Side-chain changes in a minibinder against an archaeal MoaD/ThiS family protein

Target, a MoaD/ThiS family protein from a Euryarchaeota archaeon: MIHLTLLLYGPLQDQFGKKQMTMEIPENTTVLSLLAHLNLDPNLVKVAVNGQIVAKTLILVEESEIALLPPVSGG

Starting binder, 85 residues: SEEIRLRLILLKALHDELSAYLRAHGIGDSRRATSRFFERLSEGVLERFLAAARADPANRHRIAREQAREAVERIMGELEAEDNQ

Co-folded model of the target and the binder:
């Protein structure tokens, strides 16, 4: 299990009721699988791992800070 | 680490300033705009921010907001110009 800190931006803060959260995931979980665990559409969310935007195929292998960047609320 | 924290400060500012930009310009397709913005975002924006924030740590959040606004205006302007071609 690896420990993640998720940073929730924009509408995700309302959806989850908080600005950040922690979770544990199995080793070798992809970013895509992480989004699935959170019930988030991968086509709608950009993901940064330790401050770097990454592909959804990236395998999470260490404790990380994950920023979840949904579509912004615009006009 | 300090670099990770600074990267996250900038990403938050970029997301916030992009939201403000879309609202001010009446851009309704926020999914497409957000995706195109972050795909166009370069490491140069990050490198400039890291240098400035390290030189003036007490003002890192203000620097992030200012540089994020500049990056959003530049990148969204480029994307809008491309759309009108």
């Amino acid at each position: 299990m690896i420990h993640l800190t998720l940073l929730l931006y924009g509408p995700l803060q309302d959806q989850f009721g908080k600005k950040q959260m922690t979770m544990e995931i199995p080793e070798n979980t992809t970013v895509l699988s992480l989004l699935a665990h959170l019930n988030l559409d991968p086509n709608l969310v950009k993901v940064a791992v330790n401050g770097q935007i990454v592909a959804k195929t990236l395998i999470l292998v260490e404790e990380s800070e994950i920023a979840l960047l949904p579509p912004v609320s615009g006009g | 680490s300090e670099e990770i924290r600074l990267r996250l400060i900038l990403l938050k500012a970029l997301h916030d300033e992009l939201s403000a930009y879309l609202r001010a310009h009446g851009i309704g397709d926020s999914r497409r705009a957000t995706s195109r913005f972050f795909e166009r975002l370069s490491e140069g924006v990050l490198e400039r921010f890291l240098a400035a924030a390290r030189a003036d740590p007490a003002n890192r959040h203000r620097i992030a907001r200012e540089q994020a606004r500049e990056a959003v205006e530049r990148i969204m302007g480029e994307l809008e110009a491309e759309d009108n071609q």

The site spans target strands bearing L7, Y9, K46, E65 and L69, the target loop from N50 to I53, and the target's tail from P70 to G74. The binder meets it with helices 1 and 2. Every structure and binding outcome described here is a computational prediction, not a measurement.

Each design is made from, and compared with, the best one so far, called the template. Residues belong to the binder unless marked as the target's.

The first design combines K12L and R31L. In helix 1, K12 lies against target Y9, while R31 in helix 2 touches target L44 and P71. The pair is predicted to weaken binding and is dropped. No reliable bound arrangement emerges. Both mutations replace a long, charged side chain with a branched hydrophobic one, and either could be responsible.

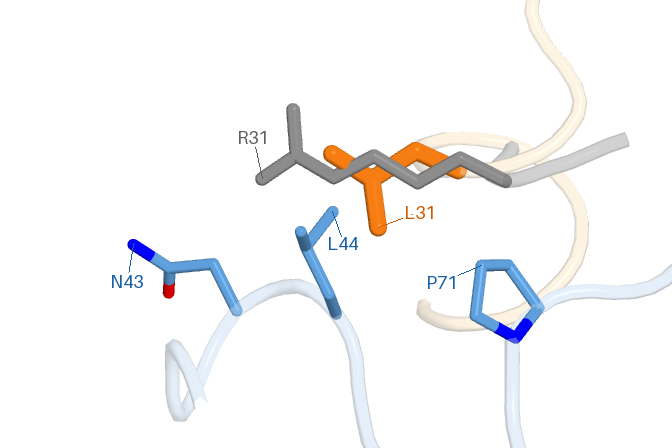
R31L beside target N43, L44 and P71, with the old side chain gray, the new one orange and target residues blue. Here and below, any dashes link polar atoms that lie close in one sampled model; only those that persist from model to model count as bonds in the text.

L10V shortens a helix 1 residue that has no lasting contact with the target. It is predicted to be tolerated, without gain, so the template stays. Valine makes no steady contact either, which probably explains the indifference.

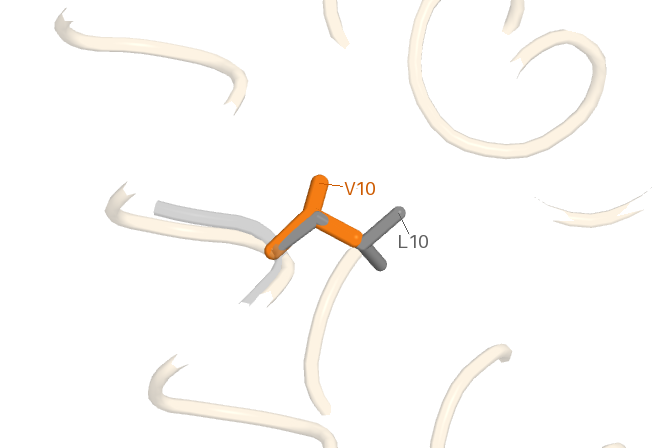
L10V, with no target residue near enough to draw.

Next, R7E and L22E put acids on helix 1, where R7 touches target G51 and L22 touches target V72. This is expected to hurt, and neither is kept. The binder cannot be placed with confidence. Charge reversal at position 7 and a carboxylate beside the target's nonpolar valine are both plausible causes.

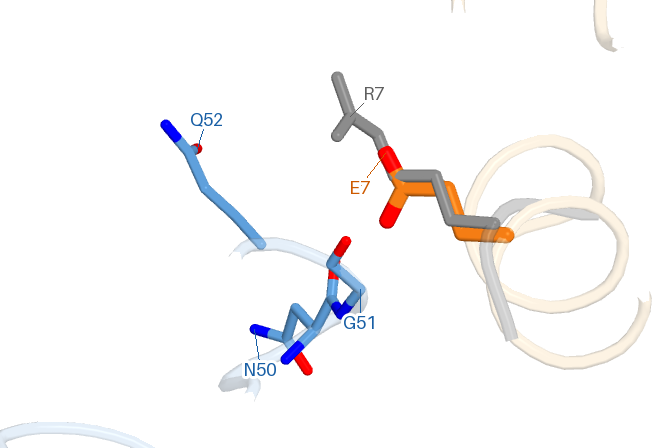
R7E, laid onto the template's pose, near target N50, G51 and Q52.

R7K keeps a positive charge beside target G51, and its partner L8F enlarges a residue resting on target L7 and E65. Predicted binding is about the same, leaving the template in place. K7 still meets target G51, while F8 adds target N50, G51 and A67 to the leucine's contacts. Touching more residues does not necessarily make a better design.

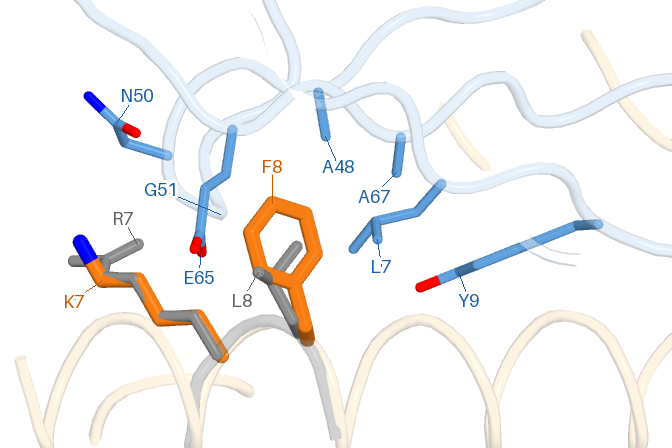
L8F and R7K among target residues including L7, N50, G51, E65 and A67.

K12Y alters the contact with target Y9, and S19L replaces a serine that touches target V72 and hydrogen bonds to the backbone of target S73. Together they are predicted to impair binding and are set aside. The modelled complex is too uncertain to read. Leucine cannot make the serine's side-chain bond, but this is also another setback involving K12, which suggests that the lysine matters.

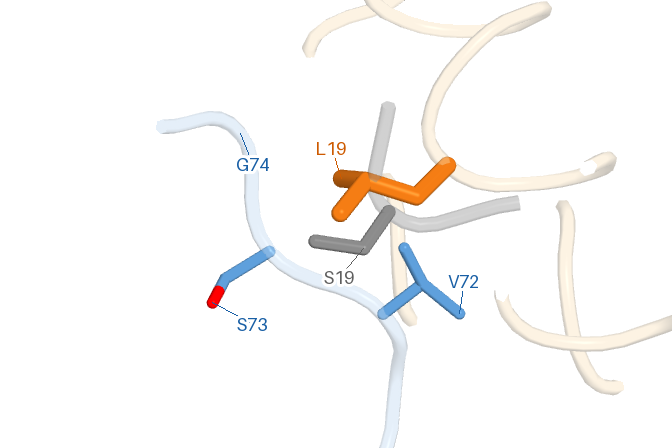
S19L next to target V72, S73 and G74.

T34R comes with E43W. In helix 2, T34 sits against target P71 and hydrogen bonds to the backbone of target V72; E43, in helix 3, only grazes target Q52. The combination is predicted to be damaging and is discarded. No dependable pose results. Arginine may be too long for the threonine's close fit, although the bulky tryptophan could also contribute.

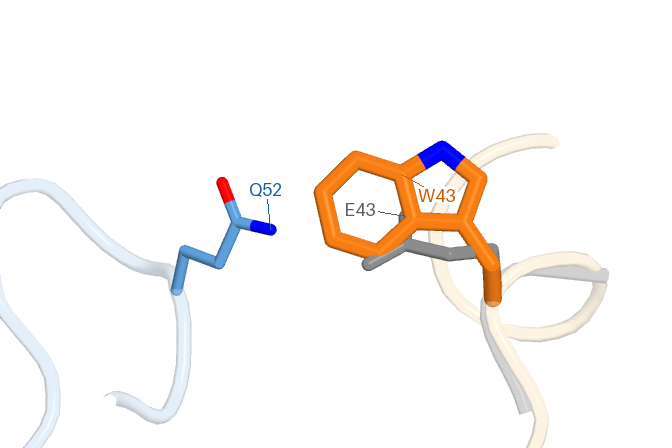
E43W, overlaid on the template's pose, near target Q52.

H15Y changes a central helix 1 residue that contacts target Y9, L69, P70 and V72 and hydrogen bonds to the backbone of target P70. It is predicted to strengthen binding greatly, and this design becomes the template. Tyrosine keeps all those interactions and also reaches target G10. Nearby, L8 gains target G51, while L11 leaves that glycine and meets target L69. The larger ring probably fills the space between the target's strands and tail more fully while still offering a polar group to the backbone.

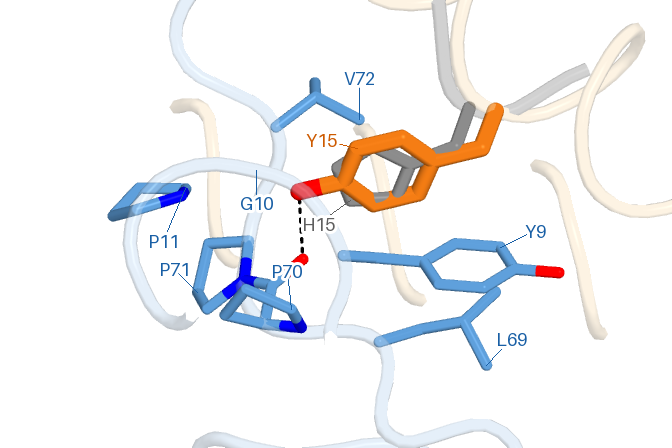
H15Y amid target residues including Y9, G10, L69, P70 and V72.

With Y15 in place, K12V and S19H revisit the lysine on target Y9 and the serine by target V72 and S73. They are expected to hurt badly and are not retained. The binder's position becomes uncertain. Valine is short and poorly suited to helices, so losing the lysine's reach is again a reasonable suspicion, though S19H is not separately tested.

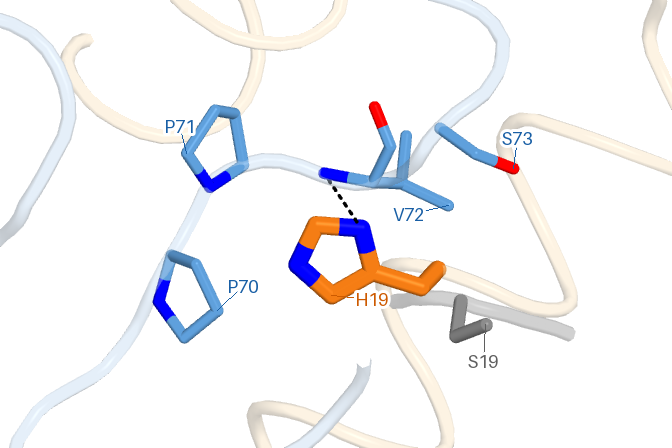
S19H alongside target P70, P71, V72 and S73.

I4H and L18Y introduce rings toward opposite ends of helix 1, where I4 touches target N50 and L18 touches target V72. Binding is predicted to weaken, so the template stands. Both rings keep those partners, and L8 gains target N50. However, R31 loses target P71, and T34 loses its hydrogen bond to target V72, suggesting that changes on helix 1 can disturb the seating of helix 2.

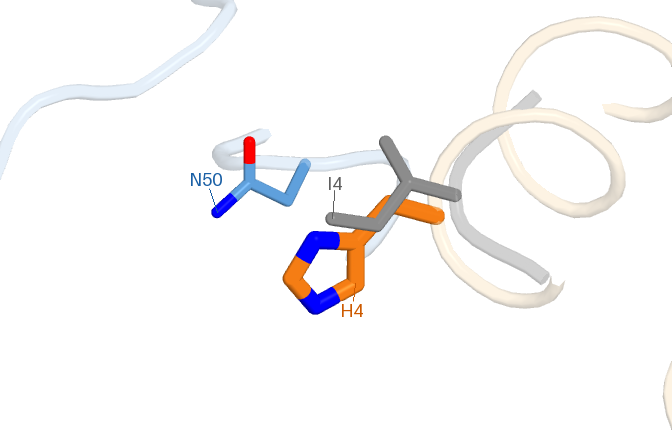
I4H beside target N50.

I4G alone removes the side chain that meets target N50. The mutation is predicted to be severely damaging and is left behind. The model settles on no trustworthy complex. Glycine offers little packing surface and tends to loosen helices, and either effect could apply.

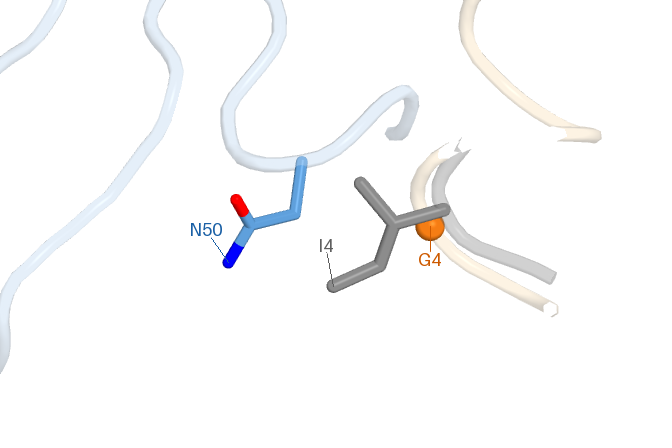
I4G with target N50.

L11P and L22K replace two leucines, the first against target Y9 and L69, the second against target V72. This design is predicted to impair binding sharply and goes no further. Its contacts cannot be assigned reliably. Proline probably disrupts helix 1, and lysine, like the earlier glutamate, puts a charge at a nonpolar contact.

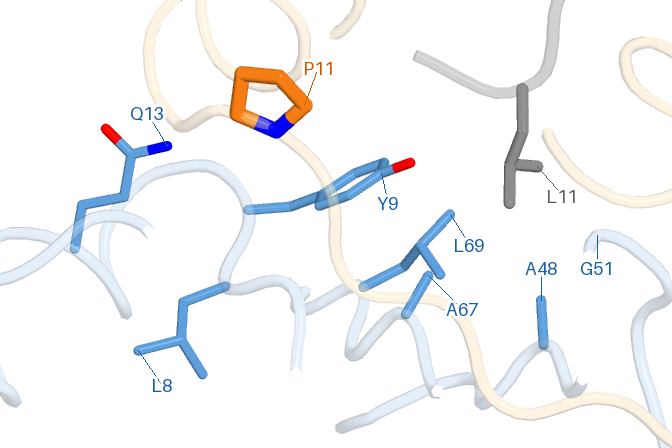
L11P, laid onto the template's pose, near target residues including Y9, A67 and L69.

S19E is paired with E39D. S19 adjoins target V72 and bonds to the backbone of target S73; E39, in helix 2, forms a salt bridge with target K46 in the starting design but only brushes it in the template. The pair is predicted to improve binding, and both mutations are carried forward. E19 lies against target V72 and S73 without the hydrogen bond, and D39 makes the salt bridge. The shorter acid may position its charge better, but the credit cannot be divided.

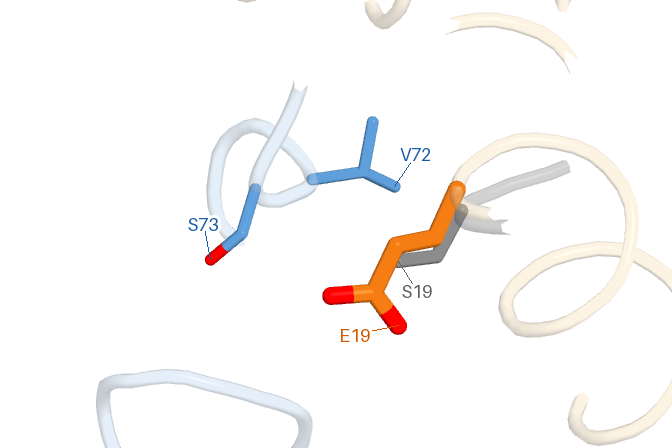
S19E against target V72 and S73.

R69K exchanges basic residues in helix 4, at a position without steady target contact. The expected effect is neutral, and the template keeps arginine. Lysine likewise stays off the interface, presumably leaving it undisturbed.

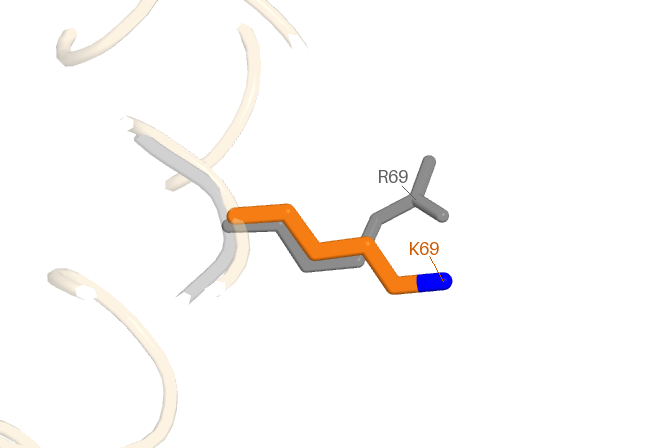
R69K, with no target residue within drawing range.

R31A trims the arginine touching target L44 and P71, while L46F enlarges a helix 3 residue with no regular target contact. This is predicted to be advantageous, and both enter the template. A31 retains target P71, and F46 just reaches target G51. R7 gains a hydrogen bond to that glycine's backbone as L8 loses touch with it. Alanine may steady helix 2, or phenylalanine may adjust the packing near the target loop.

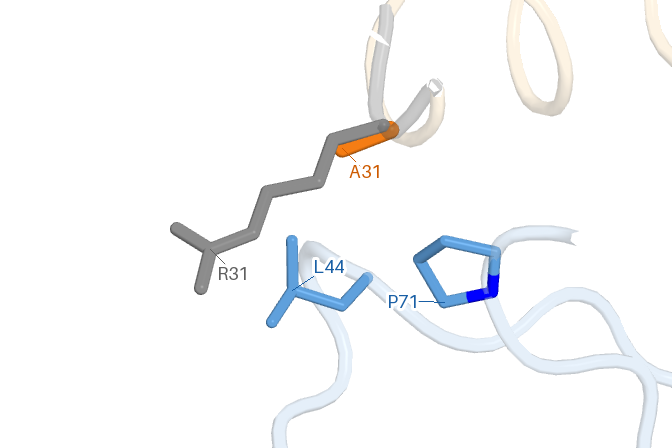
R31A near target L44 and P71.

R7F replaces the arginine that now both touches target G51 and bonds to its backbone. It is predicted to weaken binding greatly, so R7 stays. No convincing pose is found. Phenylalanine has neither a positive charge nor a side-chain hydrogen bond donor, and a need for these would fit the earlier lysine and glutamate designs too.

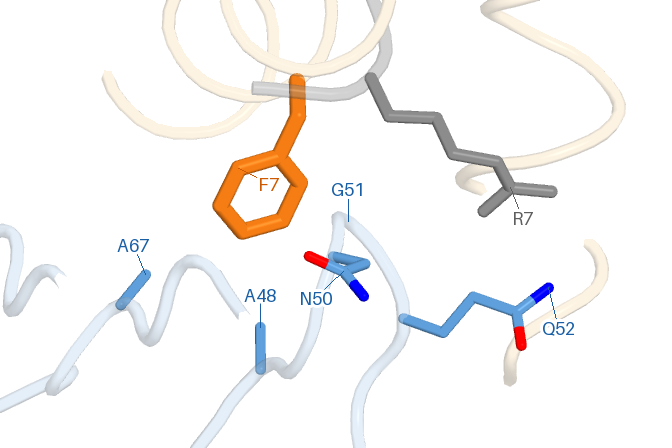
R7F by target residues including N50, G51 and Q52.

Y15L is combined with E43H. Y15 contacts target Y9, G10, L69, P70 and V72, now bonding to the backbones of target P70 and P71, while E43 skims target Q52. The design is expected to hurt considerably, and the template holds. L15 keeps only target Y9, L69 and V72, and H43 remains marginal. R7 loses its hydrogen bond and L11 moves from target Y9 and L69 to G51; new contacts of R7 with target Q52 and F38 with target K46 do not compensate. Losing the tyrosine's ring and hydroxyl is the likelier cause.

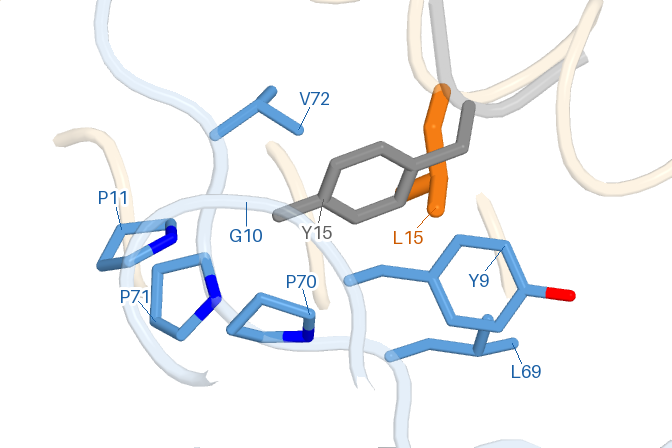
Y15L among target residues including Y9, G10, L69, P70, P71 and V72.

A31P and S35D alter helix 2, where A31 touches target P71 and S35 hydrogen bonds to target K46. They are predicted to be tolerated but bring no advance and are not adopted. P31 touches target L44 and P71, D35 forms a salt bridge with target K46, and F38 meets that lysine too. Proline is probably acceptable so near the helix's start, and another acid may add little alongside D39.

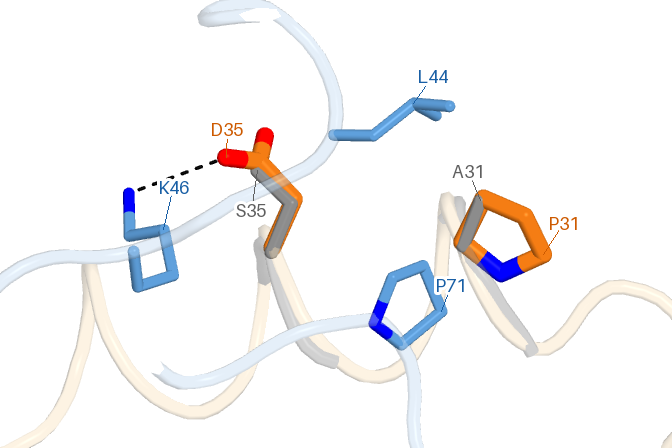
A31P and S35D with target L44, K46 and P71.

E19Y substitutes a ring for the acid lying on target V72 and S73. Little change in binding is predicted, and E19 remains. Tyrosine touches the same residues, suggesting that this position does not require a negative charge.

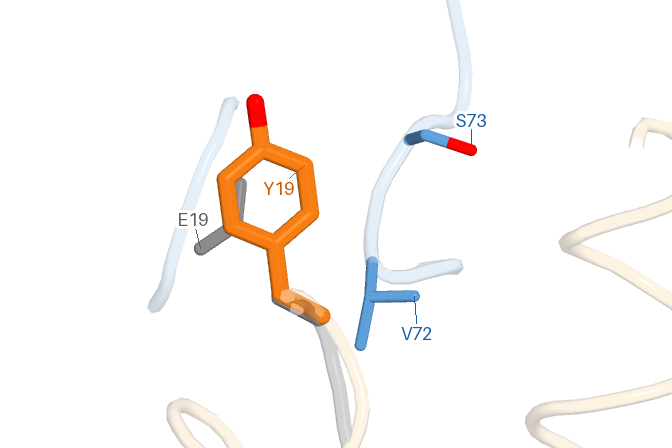
E19Y beside target V72 and S73.

The best design carries H15Y, S19E, R31A, E39D and L46F, and is predicted to bind far better than the start: SEEIRLRLILLKALYDELEAYLRAHGIGDSARATSRFFDRLSEGVFERFLAAARADPANRHRIAREQAREAVERIMGELEAEDNQ

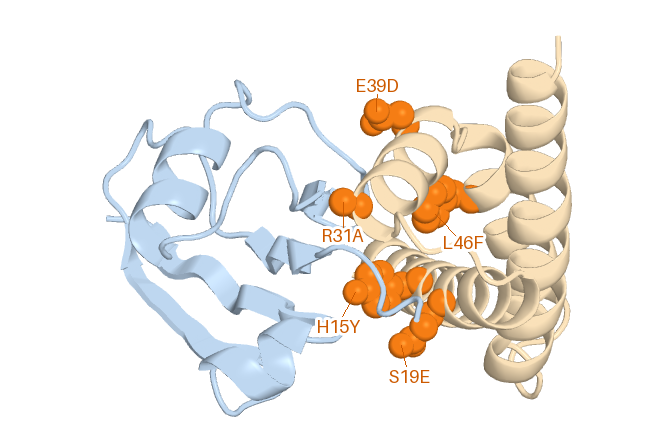
The whole final complex, with the target pale blue, the binder pale orange and side chains that differ from the start as orange spheres.

The predictions favor, above all, tyrosine at position 15, packed between the target's strands and tail and hydrogen bonded to the tail's backbone. Around it they favor nonpolar cover: L11 on target Y9 and L69, L18 and L22 on target V72, and F38 on target I53 and L69. I4 supplies packing at target N50, and K12 appears worth keeping against target Y9. The preferred polar partners are a basic donor such as R7 for target G51, the small S30 and T34 for the backbone of target V72, and S35 and D39 for target K46.

Position 19 accepts glutamate or tyrosine, and position 31 a compact alanine or proline. The predictions argue against glycine at 4 and phenylalanine at 7. Less directly, since the evidence comes from paired mutations, they also discourage an acid at 7, proline at 11, leucine at 15, charge at 22 and a long side chain at 34.